Researcher: The target is a winged helix family transcriptional regulator from Clostridia, possibly just one domain of it.

Its sequence is: MTVKGNKEIEFTFTEFEILLLLAQNAGMVFSKEKIYNIVWKEPYFGDYNIVMSHIRNLRGKIEDNPSKPIYIQTVWGVGYRFNKNLSSGL

The starting design, an 83-residue minibinder, is: QKKKSKKEKEKEEFARKMNRAFMAFVRAFEEESADPSSDDGATIAAKLAALKVIYKILKKAGLLTPELQKYVISAFEAYKKKQ

Structure prediction before any mutation:
Amino acid sequence: MTVKGNKEIEFTFTEFEILLLLAQNAGMVFSKEKIYNIVWKEPYFGDYNIVMSHIRNLRGKIEDNPSKPIYIQTVWGVGYRFNKNLSSGL
Amino acid sequence: QKKKSKKEKEKEEFARKMNRAFMAFVRAFEEESADPSSDDGATIAAKLAALKVIYKILKKAGLLTPELQKYVISAFEAYKKKQ
């Protein structure tokens, strides 16, 4: 998918799948390797930095402040999780 | 037969995949929220919050079919009724 005309909305399907994976398992911490294996559905032969890039892009799209994310949290040394404490605001 | 550009094929595939993946998420949420032994309430509430964020993003992007939109709202209402 490319940037179209004047619209800025750009989800790749892979970014979307990562979001759904984390959200379906809110509170669970997923390593970069586990995210890759589940979402790409193939043996990993490369750099897990592609997962980091997708997380950065996701945060840019869903976080009010990507530098202080409230939906997708980093657990340093472990991986990423969807914040379990988001039930407020419905 | 009509020739589609690589970009057009990618856009169509993208939309189909997103609708399918989101529907699967909504169905999983419904099954888990209906089964008291499946997850705890805090986890289910967090999944509802995620569902709302995803719904809002996809709706704004014009990526939701009317059927999926209606189905998701029903899932919200069913969960709220349970609270």

What is the site like?

Modeller: It is largely hydrophobic. The target's helices supply F13, F16, L19, L20, A23 and I62, a strand supplies F82, and loops add F11, Y71 and L86, with polar E17, Q24 and K84 nearby. The binder meets it with helices 1 and 2. Every structure and outcome discussed here is computed, not measured.

Researcher: What does M18->W/A46->S do to the binder?

Modeller: It comes out behind the start in the prediction. Binder M18, in helix 1, lies against the target's F11, F13 and F16, whereas tryptophan reaches only F16. In helix 2, A46 rests on target K84, while serine only grazes K84 and A26. A rigid ring may fit the aromatic cluster less well than flexible methionine, but either substitution could be responsible.

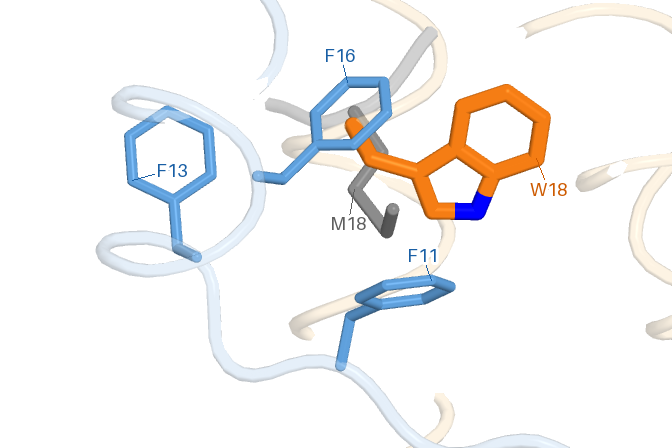
M18->W beside target F11, F13 and F16, with the old side chain gray, the new one orange and target residues blue. Here and below, any dashes link polar atoms that lie close in one sampled model; a bond that most other predictions lack is treated as absent in the text.

Researcher: And L48->F/A49->L, in helix 2?

Modeller: The pair is predicted to be neutral. Position 48 has no lasting target contact with either side chain. A49 sits against target L86, while leucine only brushes K84, L86 and S88, and binder F76 picks up target L90. These shifts may offset each other, and the starting design stays.

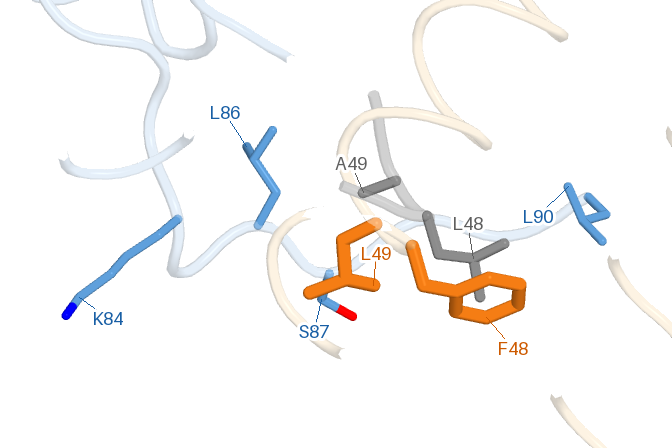
L48->F/A49->L with target K84, L86, S87 and L90.

Researcher: What about K17->R?

Modeller: It is expected to make little difference. Both residues lean from helix 1 onto target F13, and both offer a long, positively charged side chain, which may explain the tie.

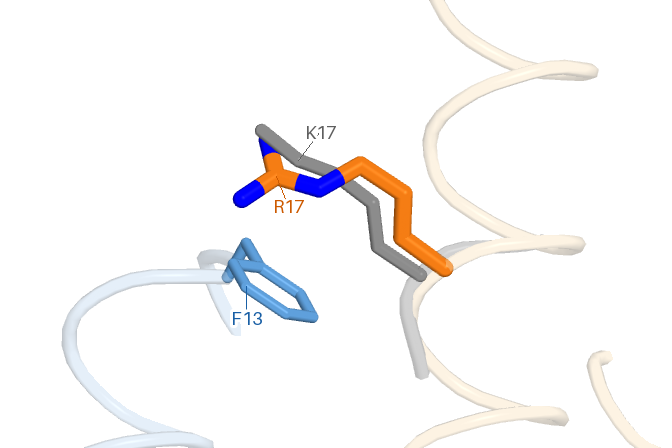
K17->R next to target F13.

Researcher: How does E10->D fare?

Modeller: It comes out level in the prediction. This helix 1 position keeps its negative charge and stays essentially clear of the target. Neither this nor K17->R is kept.

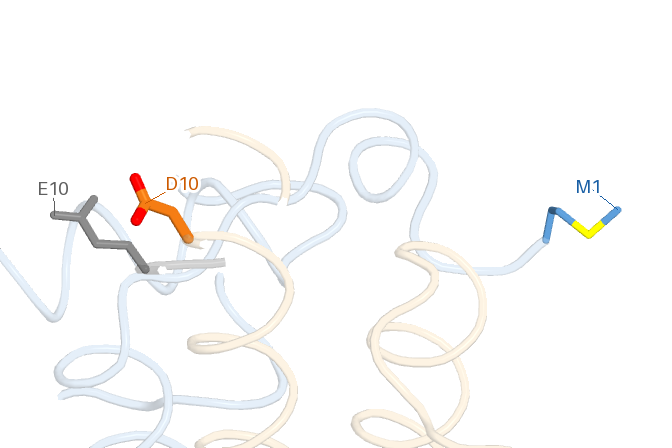
E10->D with target M1.

Researcher: What happens with A50->K/K60->H?

Modeller: That is predicted to impair binding severely. Binder A50, in helix 2, nestles against target A23 and F82, whereas K60 makes no sustained contact. The variant cannot be placed reliably on the target. Crowding by lysine is plausible, though this pair alone cannot establish it.

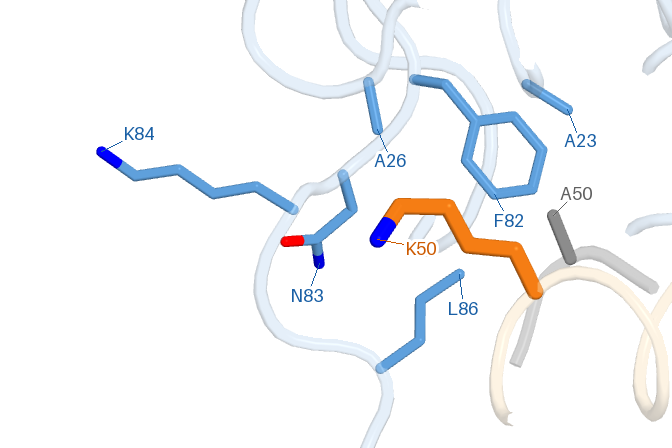
A50->K among target A23, A26, F82, N83, K84 and L86.

Researcher: And A28->E/A50->L?

Modeller: It falls far behind in the prediction, again with no trustworthy binding arrangement. A28, in helix 1, had only skimmed target Q24. Leucine is uncharged, so if position 50 is the cause, size looks like the problem, although the new glutamate may contribute.

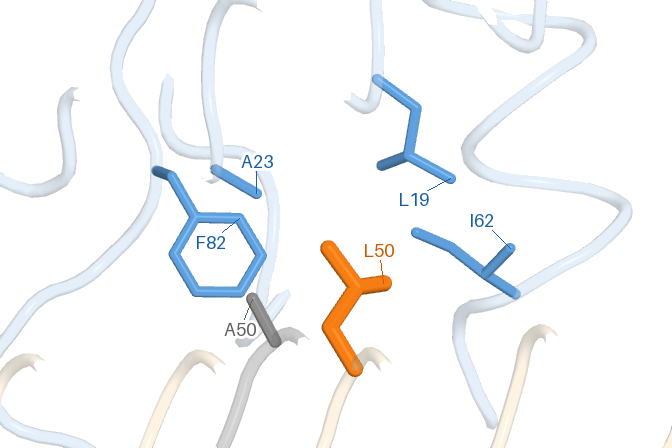
A50->L among target L19, A23, I62 and F82.

Researcher: What does A42->S/I57->L give?

Modeller: It is predicted to improve binding and becomes the best design so far. Both positions are in helix 2. Serine grazes target K84 as alanine did, and leucine meets F11 and I62 as isoleucine did, so the contacts don't explain the gain. Leucine generally suits helices better, but neither substitution is tested alone.

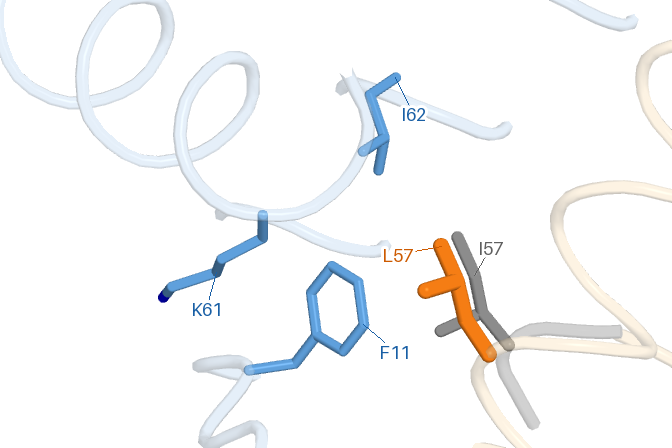
I57->L with target F11, K61 and I62.

Researcher: Building on that, what about A28->M/A45->S?

Modeller: The predicted effect is neutral, so neither is kept. Methionine turns a glancing contact with target Q24 into a fuller one. However, position 45 in helix 2 gives up its faint touch on S87, and binder F22 leaves target F16.

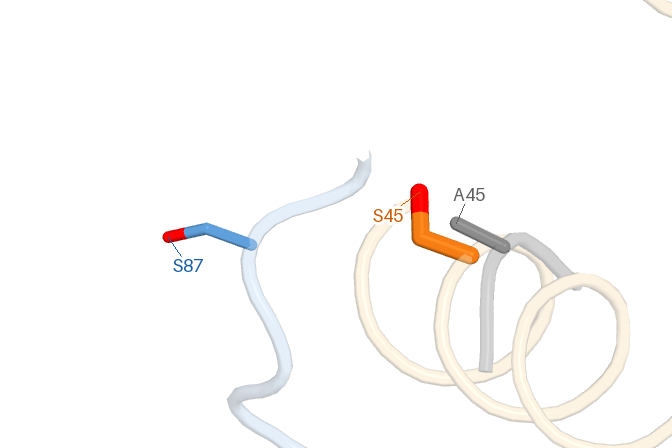
A45->S near target S87.

Researcher: And V53->I/L58->M?

Modeller: This pair is expected to help, and it is carried forward. In helix 2, V53 touches target Y71, and the larger isoleucine reaches I62 as well. Methionine keeps leucine's contact with F16. Meanwhile binder L57 loses target I62, binder F14 loses F11, and binder F22 loses F16. Isoleucine may fill the hydrophobic space better, but the credit belongs to the pair.

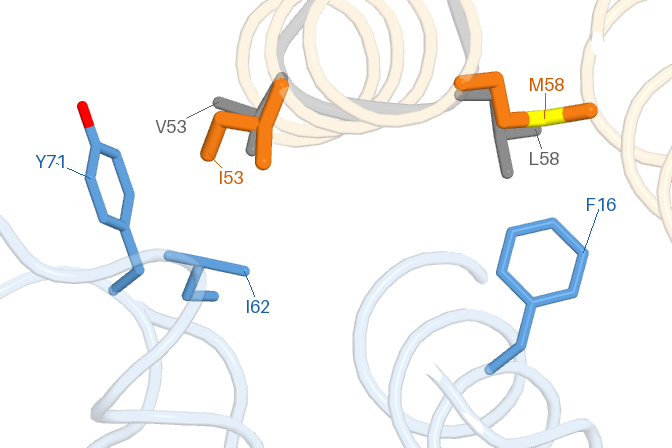
V53->I/L58->M with target F16, I62 and Y71.

Researcher: How about K47->L/A50->I?

Modeller: It is predicted to be strongly deleterious, and no dependable complex emerges. Binder K47, in helix 2, lies along target Q24 and hydrogen bonds to its backbone, a bond leucine's side chain cannot make. Isoleucine also adds bulk where A50 meets F82. Either could matter.

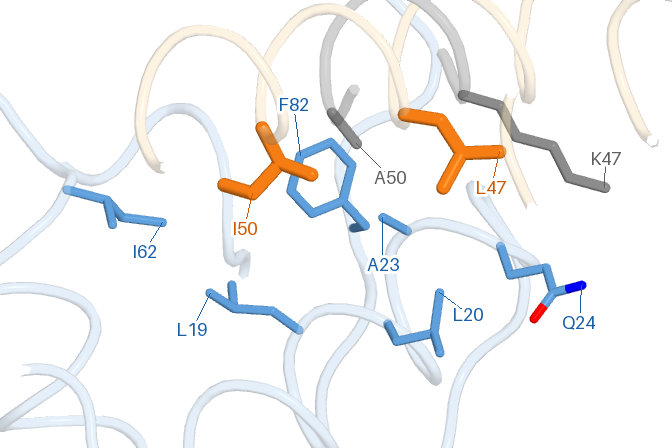
K47->L/A50->I with target L19, L20, A23, Q24, I62 and F82.

Researcher: What does A50->R do by itself?

Modeller: It is expected to hurt badly, with the binder again lacking a convincing placement. Here the substitution at 50 is enough alone. Since designs carrying lysine, leucine, isoleucine or arginine all fare this way, the likely reason is too little room against target F82.

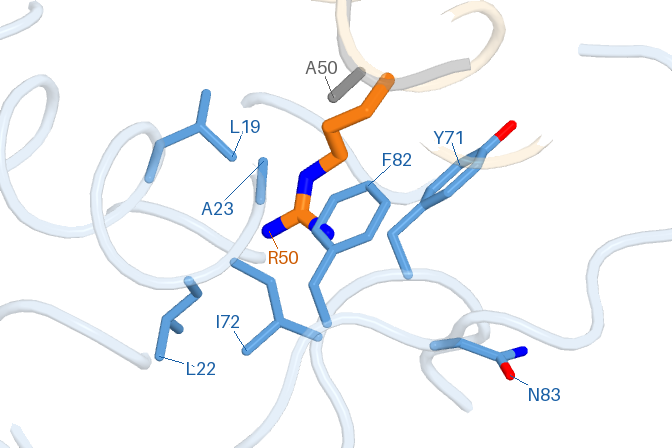
A50->R laid onto the earlier design's pose, with target L19, L22, A23, Y71, I72, F82 and N83.

Researcher: And A21->K, in helix 1?

Modeller: It comes out ahead in the prediction and joins the best design so far. Alanine touches target F13 and F16. Lysine lies across F16 and L20 and forms a salt bridge with E17, though it also nears the positive K41. Binder F22 regains target F16 and binder M58 gains F11, while binder F14 loses T12 and K47 loses its hydrogen bond. Lysine probably suits this spot because its carbon stem covers hydrophobic surface while its tip reaches an acid.

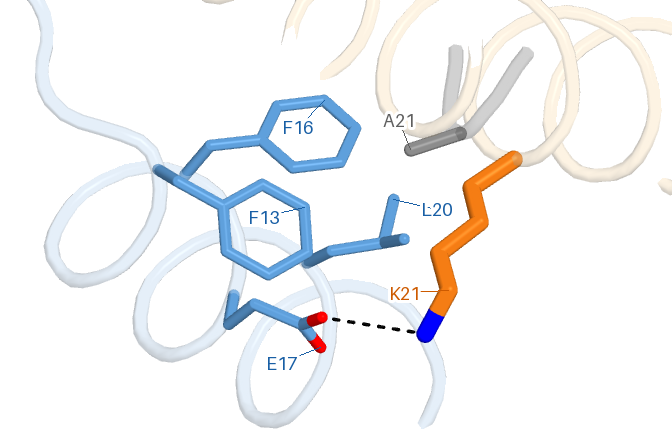
A21->K with target F13, F16, E17 and L20.

Researcher: What about D35->I?

Modeller: It is predicted to impair binding and is dropped. Neither residue at this binder loop position engages the target. Elsewhere, binder F14 gains target T12, K21 gains F13, and M58 loses F11. The contacts give no clear cause, though aspartate may suit an exposed loop better.

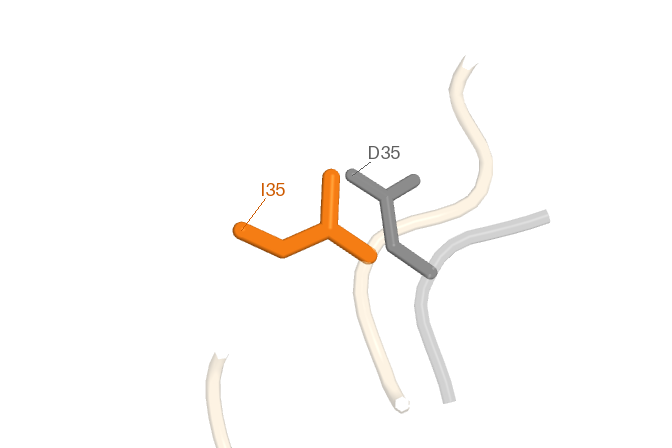
D35->I, with no target residue close enough to be drawn.

Researcher: How does K47->R/L48->F do?

Modeller: It lands well behind the best design so far in the prediction. Arginine keeps lysine's contact with target Q24 and restores the backbone hydrogen bond, position 48 stays off the target, and binder K21 gains F13. None of that explains the large drop. L48->F appeared earlier in a neutral pair, which casts some suspicion on arginine, but the background differed.

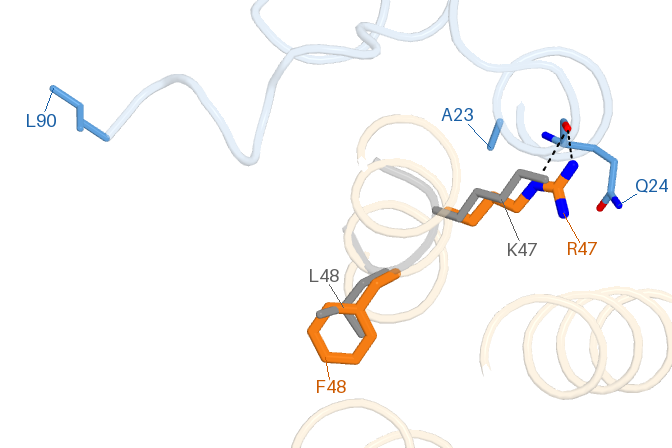
K47->R/L48->F with target A23, Q24 and L90.

Researcher: And A45->K?

Modeller: It is predicted to be neutral and is not kept. Alanine now rests on target S87, while lysine finds no steady partner. Binder K47 recovers its hydrogen bond to Q24, but binder D40 loses a salt bridge with target K84, perhaps an even trade.

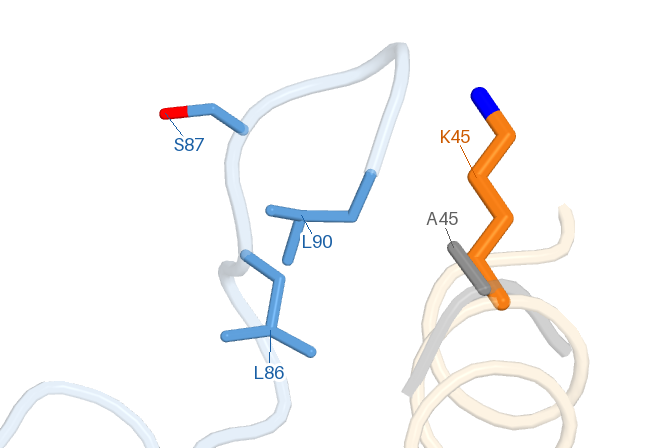
A45->K with target L86, S87 and L90.

Researcher: What does M18->E do?

Modeller: It is expected to hurt. Glutamate retains methionine's contacts with target F13 and F16 but loses F11, and it puts a charge among aromatic rings. Tryptophan also lost F11, suggesting that this position needs flexible, hydrophobic reach.

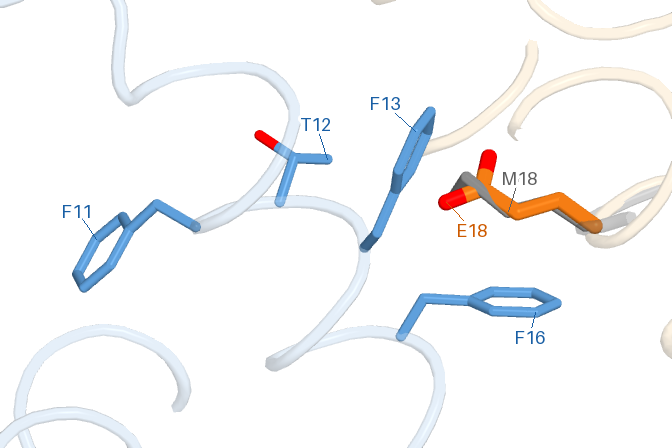
M18->E with target F11, T12, F13 and F16.

Researcher: Which design is best overall?

Modeller: The one carrying A21->K/A42->S/V53->I/I57->L/L58->M. It comes out far ahead of the start in the prediction, with a confidently modelled interface.

Its sequence is: QKKKSKKEKEKEEFARKMNRKFMAFVRAFEEESADPSSDDGSTIAAKLAALKIIYKLMKKAGLLTPELQKYVISAFEAYKKKQ

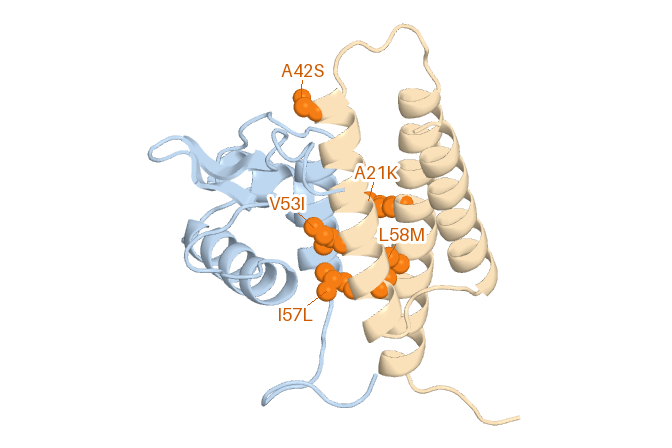
The whole final complex, with the target pale blue, the binder pale orange and side chains that differ from the start as orange spheres.

Researcher: So what does this target want from a binder?

Modeller: The predictions favor a closely fitted hydrophobic face. From binder helix 1, F14, K17, M18 and F22 cover the target's aromatic cluster of F11, F13 and F16, while F25 covers L20, A23 and Q24. From helix 2, I53 meets I62 and Y71, and I54, L57 and M58 extend the packing over F11, F16 and L19. At the edges, the favored design pairs binder K21 with target E17, binder D40 with K84, and binder K47 with Q24.

They also favor keeping alanine at binder position 50, against target F82, and methionine at 18. Avoid larger side chains at 50, a charge at 18 and isoleucine at loop position 35. Treat tryptophan at 18 and replacements for K47 with caution, although those appear only in pairs.